# Recognition of an ArsR family regulator by a helical minibinder

A lysine stood out at the edge of the binding site, offering both a positive charge and a long hydrocarbon stem beside a strip of leucines and alanines. It belonged to the target, a bacterial transcriptional regulator of the ArsR family, which was paired here with a 66-residue minibinder. Every structure and binding outcome described below was predicted by computation, and none was measured.

Target sequence: MTEQSSSYLLADLERLQRAADILKTVAHPARLAIINFLEAGEQAVAQICKALGAPQPSISHHLGLMKAKGILSSRRNGSQVFYAVANKNVIEVIHCVRMHGQDSESCTAGSAPE

Starting binder: SEEKERNLMRTIREIVREFIKSGLYETARFILRLFRRPLEKIPGAEELLRVIDKLERIVEKAAAAS

In the starting model that lysine, K24, formed a salt bridge with binder E14 and lay against T11 and I15, all on the binder's first helix. The second helix set F35 against target L16, A20 and L23, and F30 against a separate patch around target C96 and V97. Each variant was made from, and compared with, the reference, meaning the best design up to that point.

## I31L

The I31L mutation, in the binder's second helix, was predicted to destabilize the complex and was not kept. Isoleucine and leucine both rested against target L23, so the contacts did not explain the loss. These side chains differ only in where they branch, which may have altered the local fit.

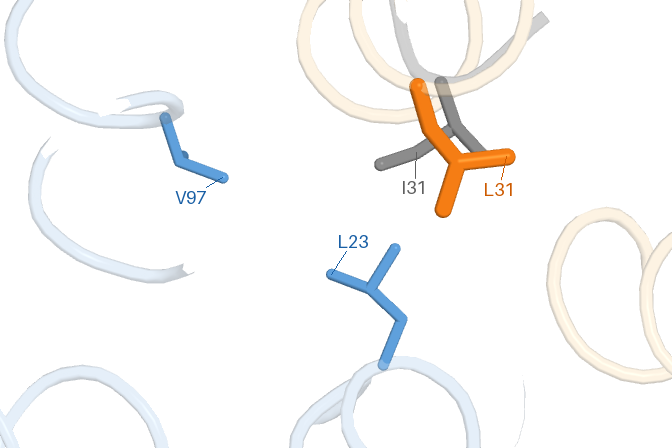
Binder I31L beside target L23 and V97, with the old side chain in gray, the new one in orange and the target's residues in blue. In every panel, a dashed line is a polar contact in that particular model; the text goes by what most predictions agree on, which may be fewer bonds.

## A45S

With A45S, predicted stability stayed about the same. The alanine, in a binder loop, only grazed target L9, and serine made no lasting contact, so the position seemed too peripheral for an added hydroxyl to matter. The starting design remained the reference.

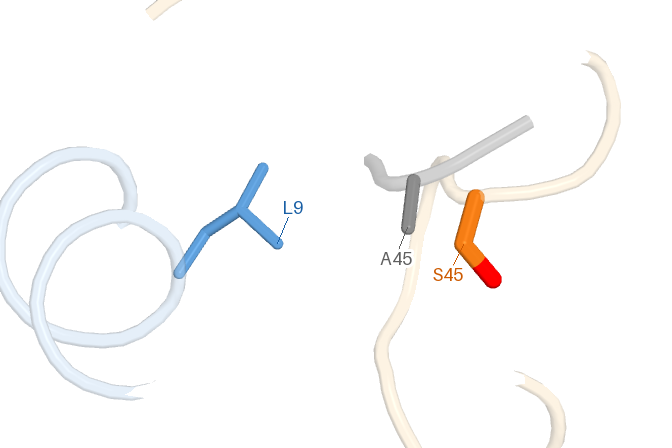
Binder A45S near target L9.

## F35Y

F35Y was predicted neither to stabilize nor to destabilize the complex, and was set aside. Phenylalanine had lain against target L16, A20 and L23. Tyrosine stayed on L16 and A20, hydrogen-bonded to their backbone and exchanged L23 for A109, while binder L34 reached target C107. The new bonds may have only repaid the cost of taking a hydroxyl out of water.

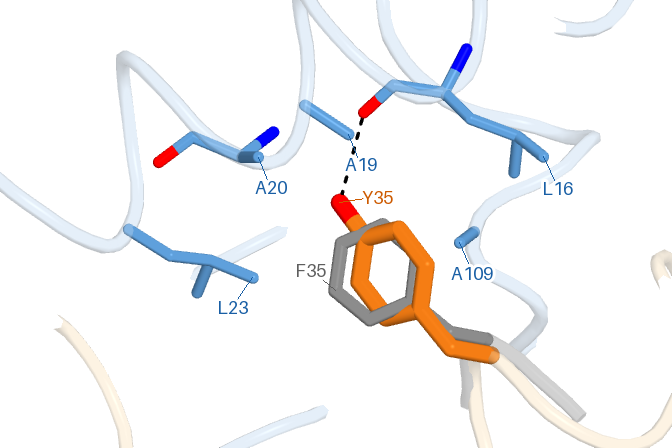
Binder F35Y among target L16, A19, A20, L23 and A109.

## I15E+R37Y

The pair I15E+R37Y was predicted to destabilize the complex severely and was discarded. Binder I15 had nestled among target A20, L23 and K24, whereas R37, on the second helix, had no steady partner. The variant could not be placed on the target with confidence. Putting a carboxylate into a largely nonpolar site was the likelier cause, although the mutations were not tested separately.

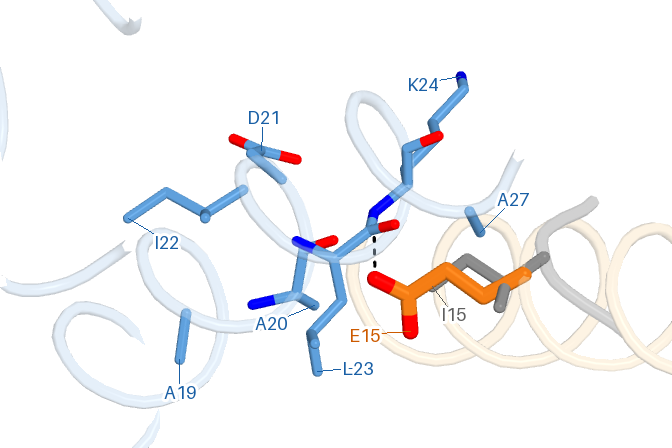
Binder I15E with surrounding target residues, including A20, L23 and K24.

## T27V

T27V was predicted to stabilize the complex, and this variant became the reference. Threonine, on the second helix, had made no consistent contact, but valine settled against target C96 and V97. Replacing a hydroxyl with a methyl preserves the branched shape and probably suited this nonpolar patch. Nearby, target H100 traded binder F30 for L24, and F30 picked up target E92 and C107.

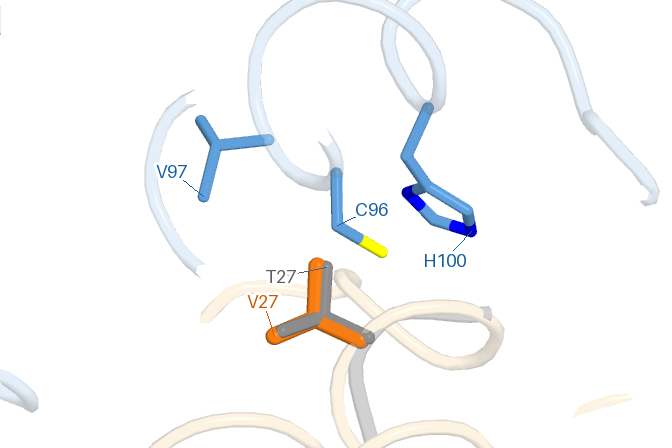
Binder T27V beside target C96, V97 and H100, with the old binder superimposed on the new pose.

## F35I

A less stable complex was predicted for F35I, so phenylalanine stayed. Its ring had spanned target L16, A20, L23 and P113, while isoleucine held no steady contact. Binder F30, L34 and P38 also lost touch with target V93, P113 and A112, respectively. Given that tyrosine had been tolerated, the position appeared to need the reach and flat face of an aromatic ring.

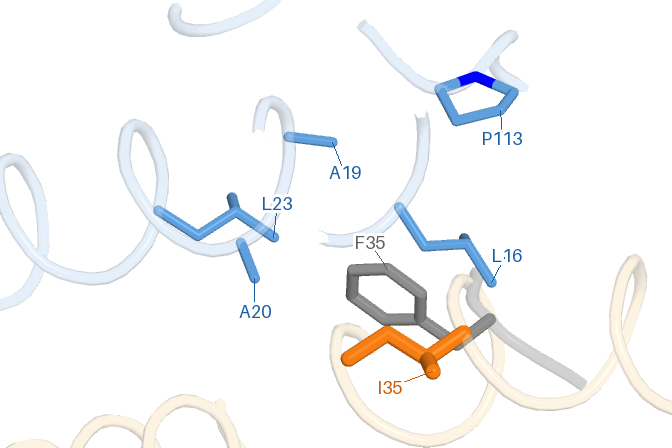
Binder F35I facing target L16, A19, A20, L23 and P113.

## E26H

The second-helix mutation E26H was predicted to stabilize the complex and joined T27V in the reference. Glutamate had sat against target D103, bringing like charges together. Histidine instead hydrogen-bonded to the backbone of target C96 and lay against C96, H100 and G101. Relief of repulsion and the new bond plausibly both helped, despite lost contacts between binder L24 and target H100 and between binder I31 and target L23. Binder R10 also came close to the similarly charged target K24.

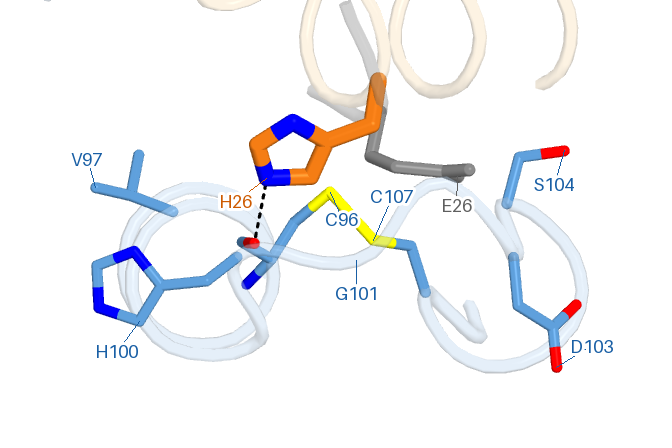
Binder E26H with target residues including C96, H100, G101 and D103.

## L8Q+I15E

For L8Q+I15E, the prediction was a large destabilization, and the reference stood. Binder L8 had rested on target L16, with a backbone hydrogen bond to Q17, and I15 had covered target A20, L23 and K24. With both first-helix residues made polar, no reliable binding arrangement emerged. The recurrence of I15E strengthened the suspicion against it, though L8Q may have contributed.

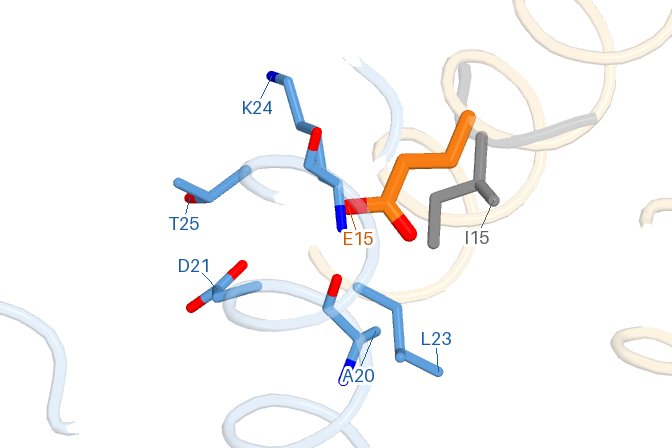
Binder I15E near target A20, D21, L23, K24 and T25, with the variant superimposed on the earlier design's pose.

## L8M+E18K

Together, L8M+E18K were predicted to destabilize the complex, and neither was retained. Methionine touched target L16 and Q17 but lacked the backbone hydrogen bond to Q17, while lysine met target A27 as glutamate had. Binder T11 also lost its hydrogen bond to Q17, and binder K4 its packing against target L10 and E14. This loosening of the first helix may have outweighed new contacts of binder R33 with target T108 and binder F35 with target A19.

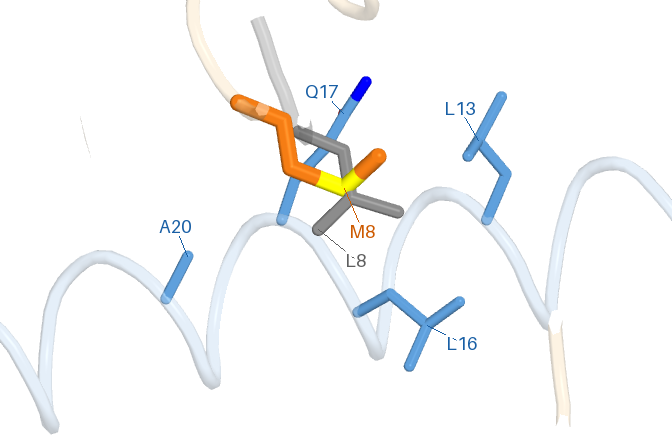
Binder L8M beside target L13, L16, Q17 and A20.

## N7H+I15M

N7H+I15M was predicted to destabilize the complex greatly and was dropped. On the first helix, histidine leaned on target Q17, which asparagine had only brushed. Methionine kept target L23 and K24 but lost A20, and packing also lapsed between binder K4 and target E14 and between binder T11 and target K24. Position 15 may require isoleucine's compact shape as well as its hydrophobicity, but an effect of N7H could not be excluded.

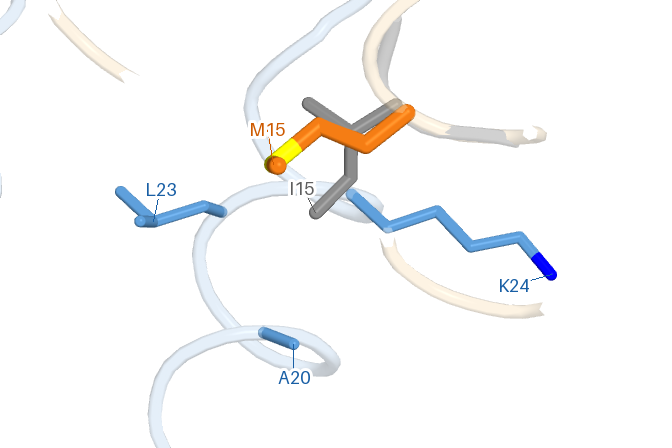
Binder I15M with target A20, L23 and K24.

## V27F+I42N

A far less stable complex was predicted for V27F+I42N, leaving the reference unchanged. Phenylalanine retained target V97 but met L32 in place of C96, and neighboring binder H26 lost both its hydrogen bond and its packing with C96. In the binder loop, asparagine kept target L9 but not D12. Binder I31 regained target L23. The bulky ring may have displaced H26, though a more polar loop residue could also have been costly.

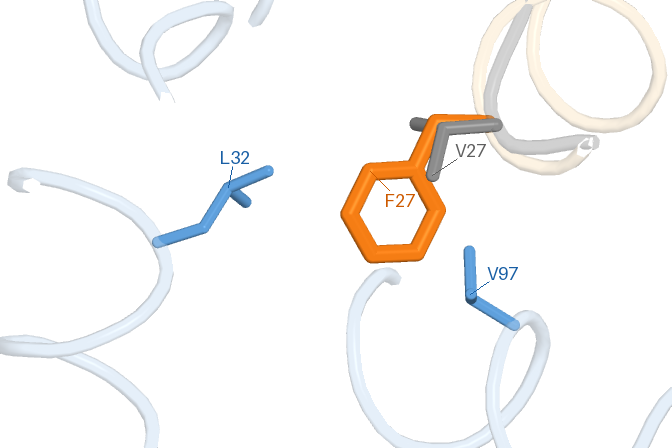
Binder V27F beside target L32 and V97, with the old binder superimposed on the new pose.

## S22M+I42L

The combination S22M+I42L was predicted to stabilize the complex, and both mutations entered the reference. Serine, on the first helix, had lacked a steady partner, whereas methionine reached target A27, P29 and L32. Leucine preserved the loop's contacts with target L9 and D12, and binder R10 no longer sat near target K24. The added nonpolar coverage by methionine offered the simplest explanation, but its share was not isolated.

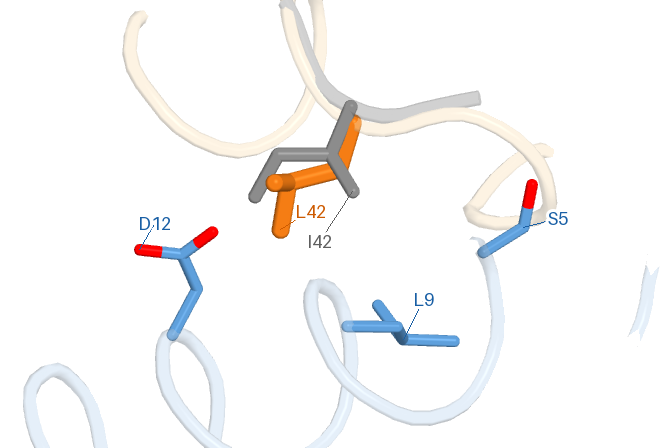
Binder I42L near target S5, L9 and D12.

## F30I+I31L

F30I+I31L left predicted stability essentially level and was not adopted. Binder F30 had covered target E92, V93, C96, C107, T108 and A109, while the smaller isoleucine met C96, S104 and C107. Leucine at position 31 firmed up a glancing contact with target L23. Gains and losses may have balanced. Since I31L alone had been unfavorable earlier, its effect perhaps depended on its surroundings or was offset by F30I.

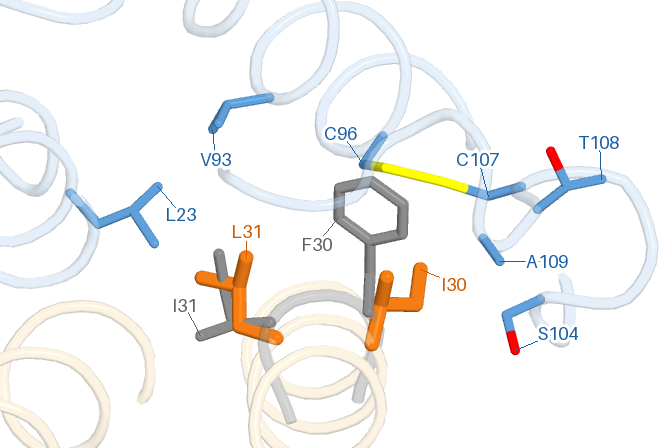
Binder F30I+I31L with target residues including L23, V93, C96, S104 and C107.

## K4M+E14K

Little change in stability was predicted for K4M+E14K, so the reference was retained. Salt bridges from binder K4 to target E14 and from binder E14 to target K24 disappeared. Methionine lay along target L10, L13 and E14, and the new lysine still touched target K24 despite their like charges. Exposed ion pairs compete with water and may have contributed little here, or new packing may have compensated.

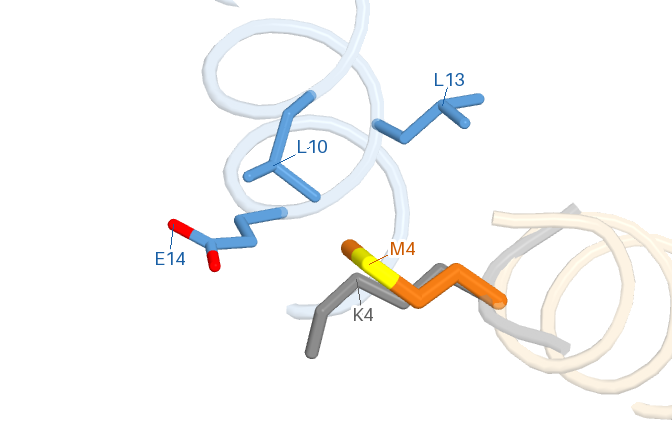
Binder K4M alongside target L10, L13 and E14.

## E14P

Binder mutation E14P was predicted to be roughly neutral for the complex and was not carried forward. Proline gave up the salt bridge and scarcely reached target K24. Although proline often disrupts helices, it was tolerated in this model, which again suggested that the ion pair was dispensable.

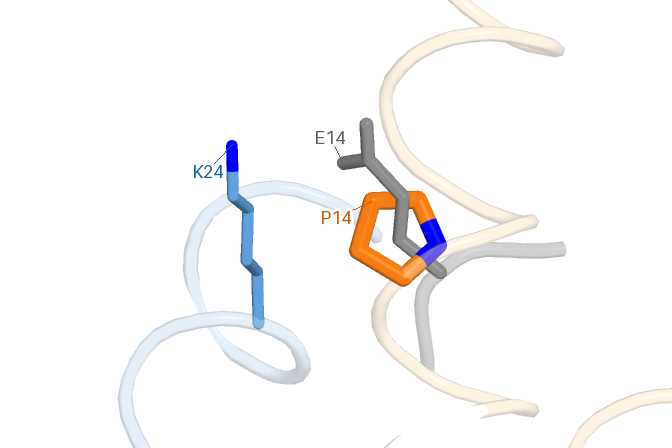
Binder E14P opposite target K24.

## L34K

Predicted stability hardly moved with L34K, and the reference kept its leucine. This second-helix residue exchanged a nonpolar contact with target P113 for a salt bridge to target E92, apparently an even trade.

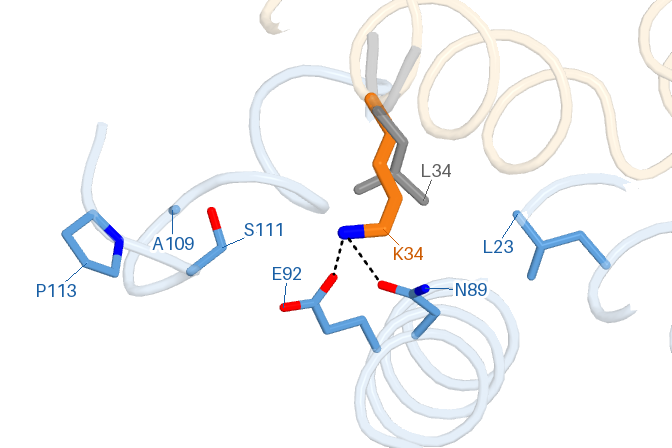
Binder L34K with target residues including E92, S111 and P113.

## E5K+L34K

E5K+L34K was predicted to leave the complex about as stable as the reference and was not kept. Binder position 5, on the first helix, touched target L13 with either charge, presumably through the side chain's hydrocarbon portion. Binder K34 paired with target E92, hydrogen-bonded to the backbone of S111 and retained P113, while binder R10 approached the like charge of target K24. The richer polar network brought no clear predicted benefit.

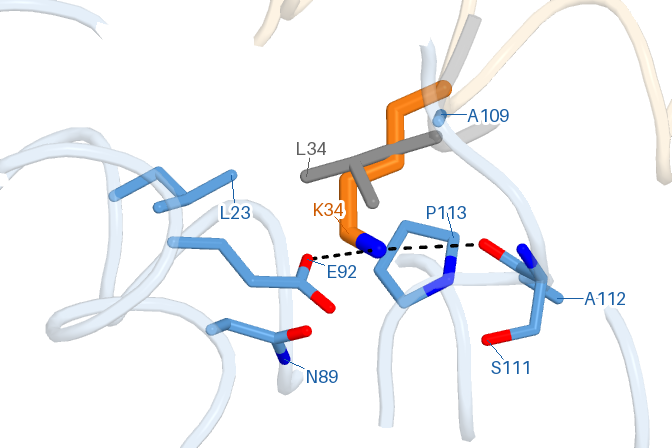
Binder L34K with target residues including E92, S111, A112 and P113.

## S22M+E26H+T27V+I42L

The best design overall carried S22M+E26H+T27V+I42L. Together these mutations were predicted to stabilize the complex greatly relative to the start, and the interface was modelled with confidence.

Final binder: SEEKERNLMRTIREIVREFIKMGLYHVARFILRLFRRPLEKLPGAEELLRVIDKLERIVEKAAAAS

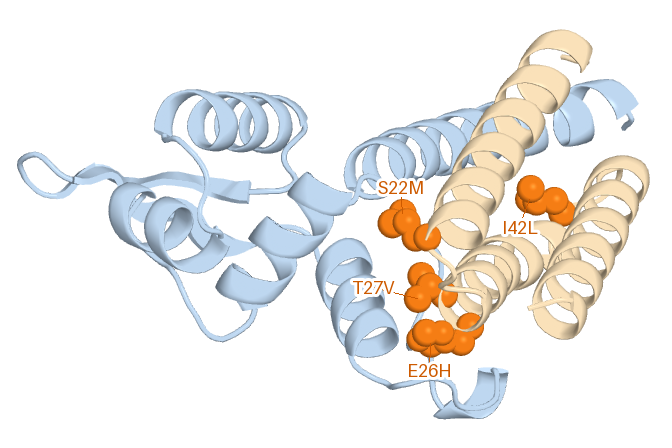
The whole final complex, with the target in pale blue, the binder in pale orange and the side chains that differ from the start as orange spheres.

## What the predictions favored

The predictions favored a nonpolar binder face over target L16, A20, L23 and the stem of K24, supplied by binder L8, I15 and an aromatic residue at position 35. Phenylalanine or tyrosine served at 35, whereas isoleucine fell short. Every variant that replaced I15 fared far worse, although each carried a second mutation.

Gains came around this core. Near target C96 and V97, the models preferred a small hydrophobic valine at binder position 27 and a hydrogen-bonding histidine at 26, in place of an acid beside target D103. Methionine at 22, reaching target A27, P29 and L32, was favored jointly with leucine at 42.

Changes to avoid, on the evidence of paired mutations, included charge or a longer side chain at 15, replacement of L8, and a bulky ring at 27 combined with a polar residue at 42. Adding or removing peripheral salt bridges made little difference. Predicted stability appeared to depend chiefly on nonpolar side chains of suitable size and shape.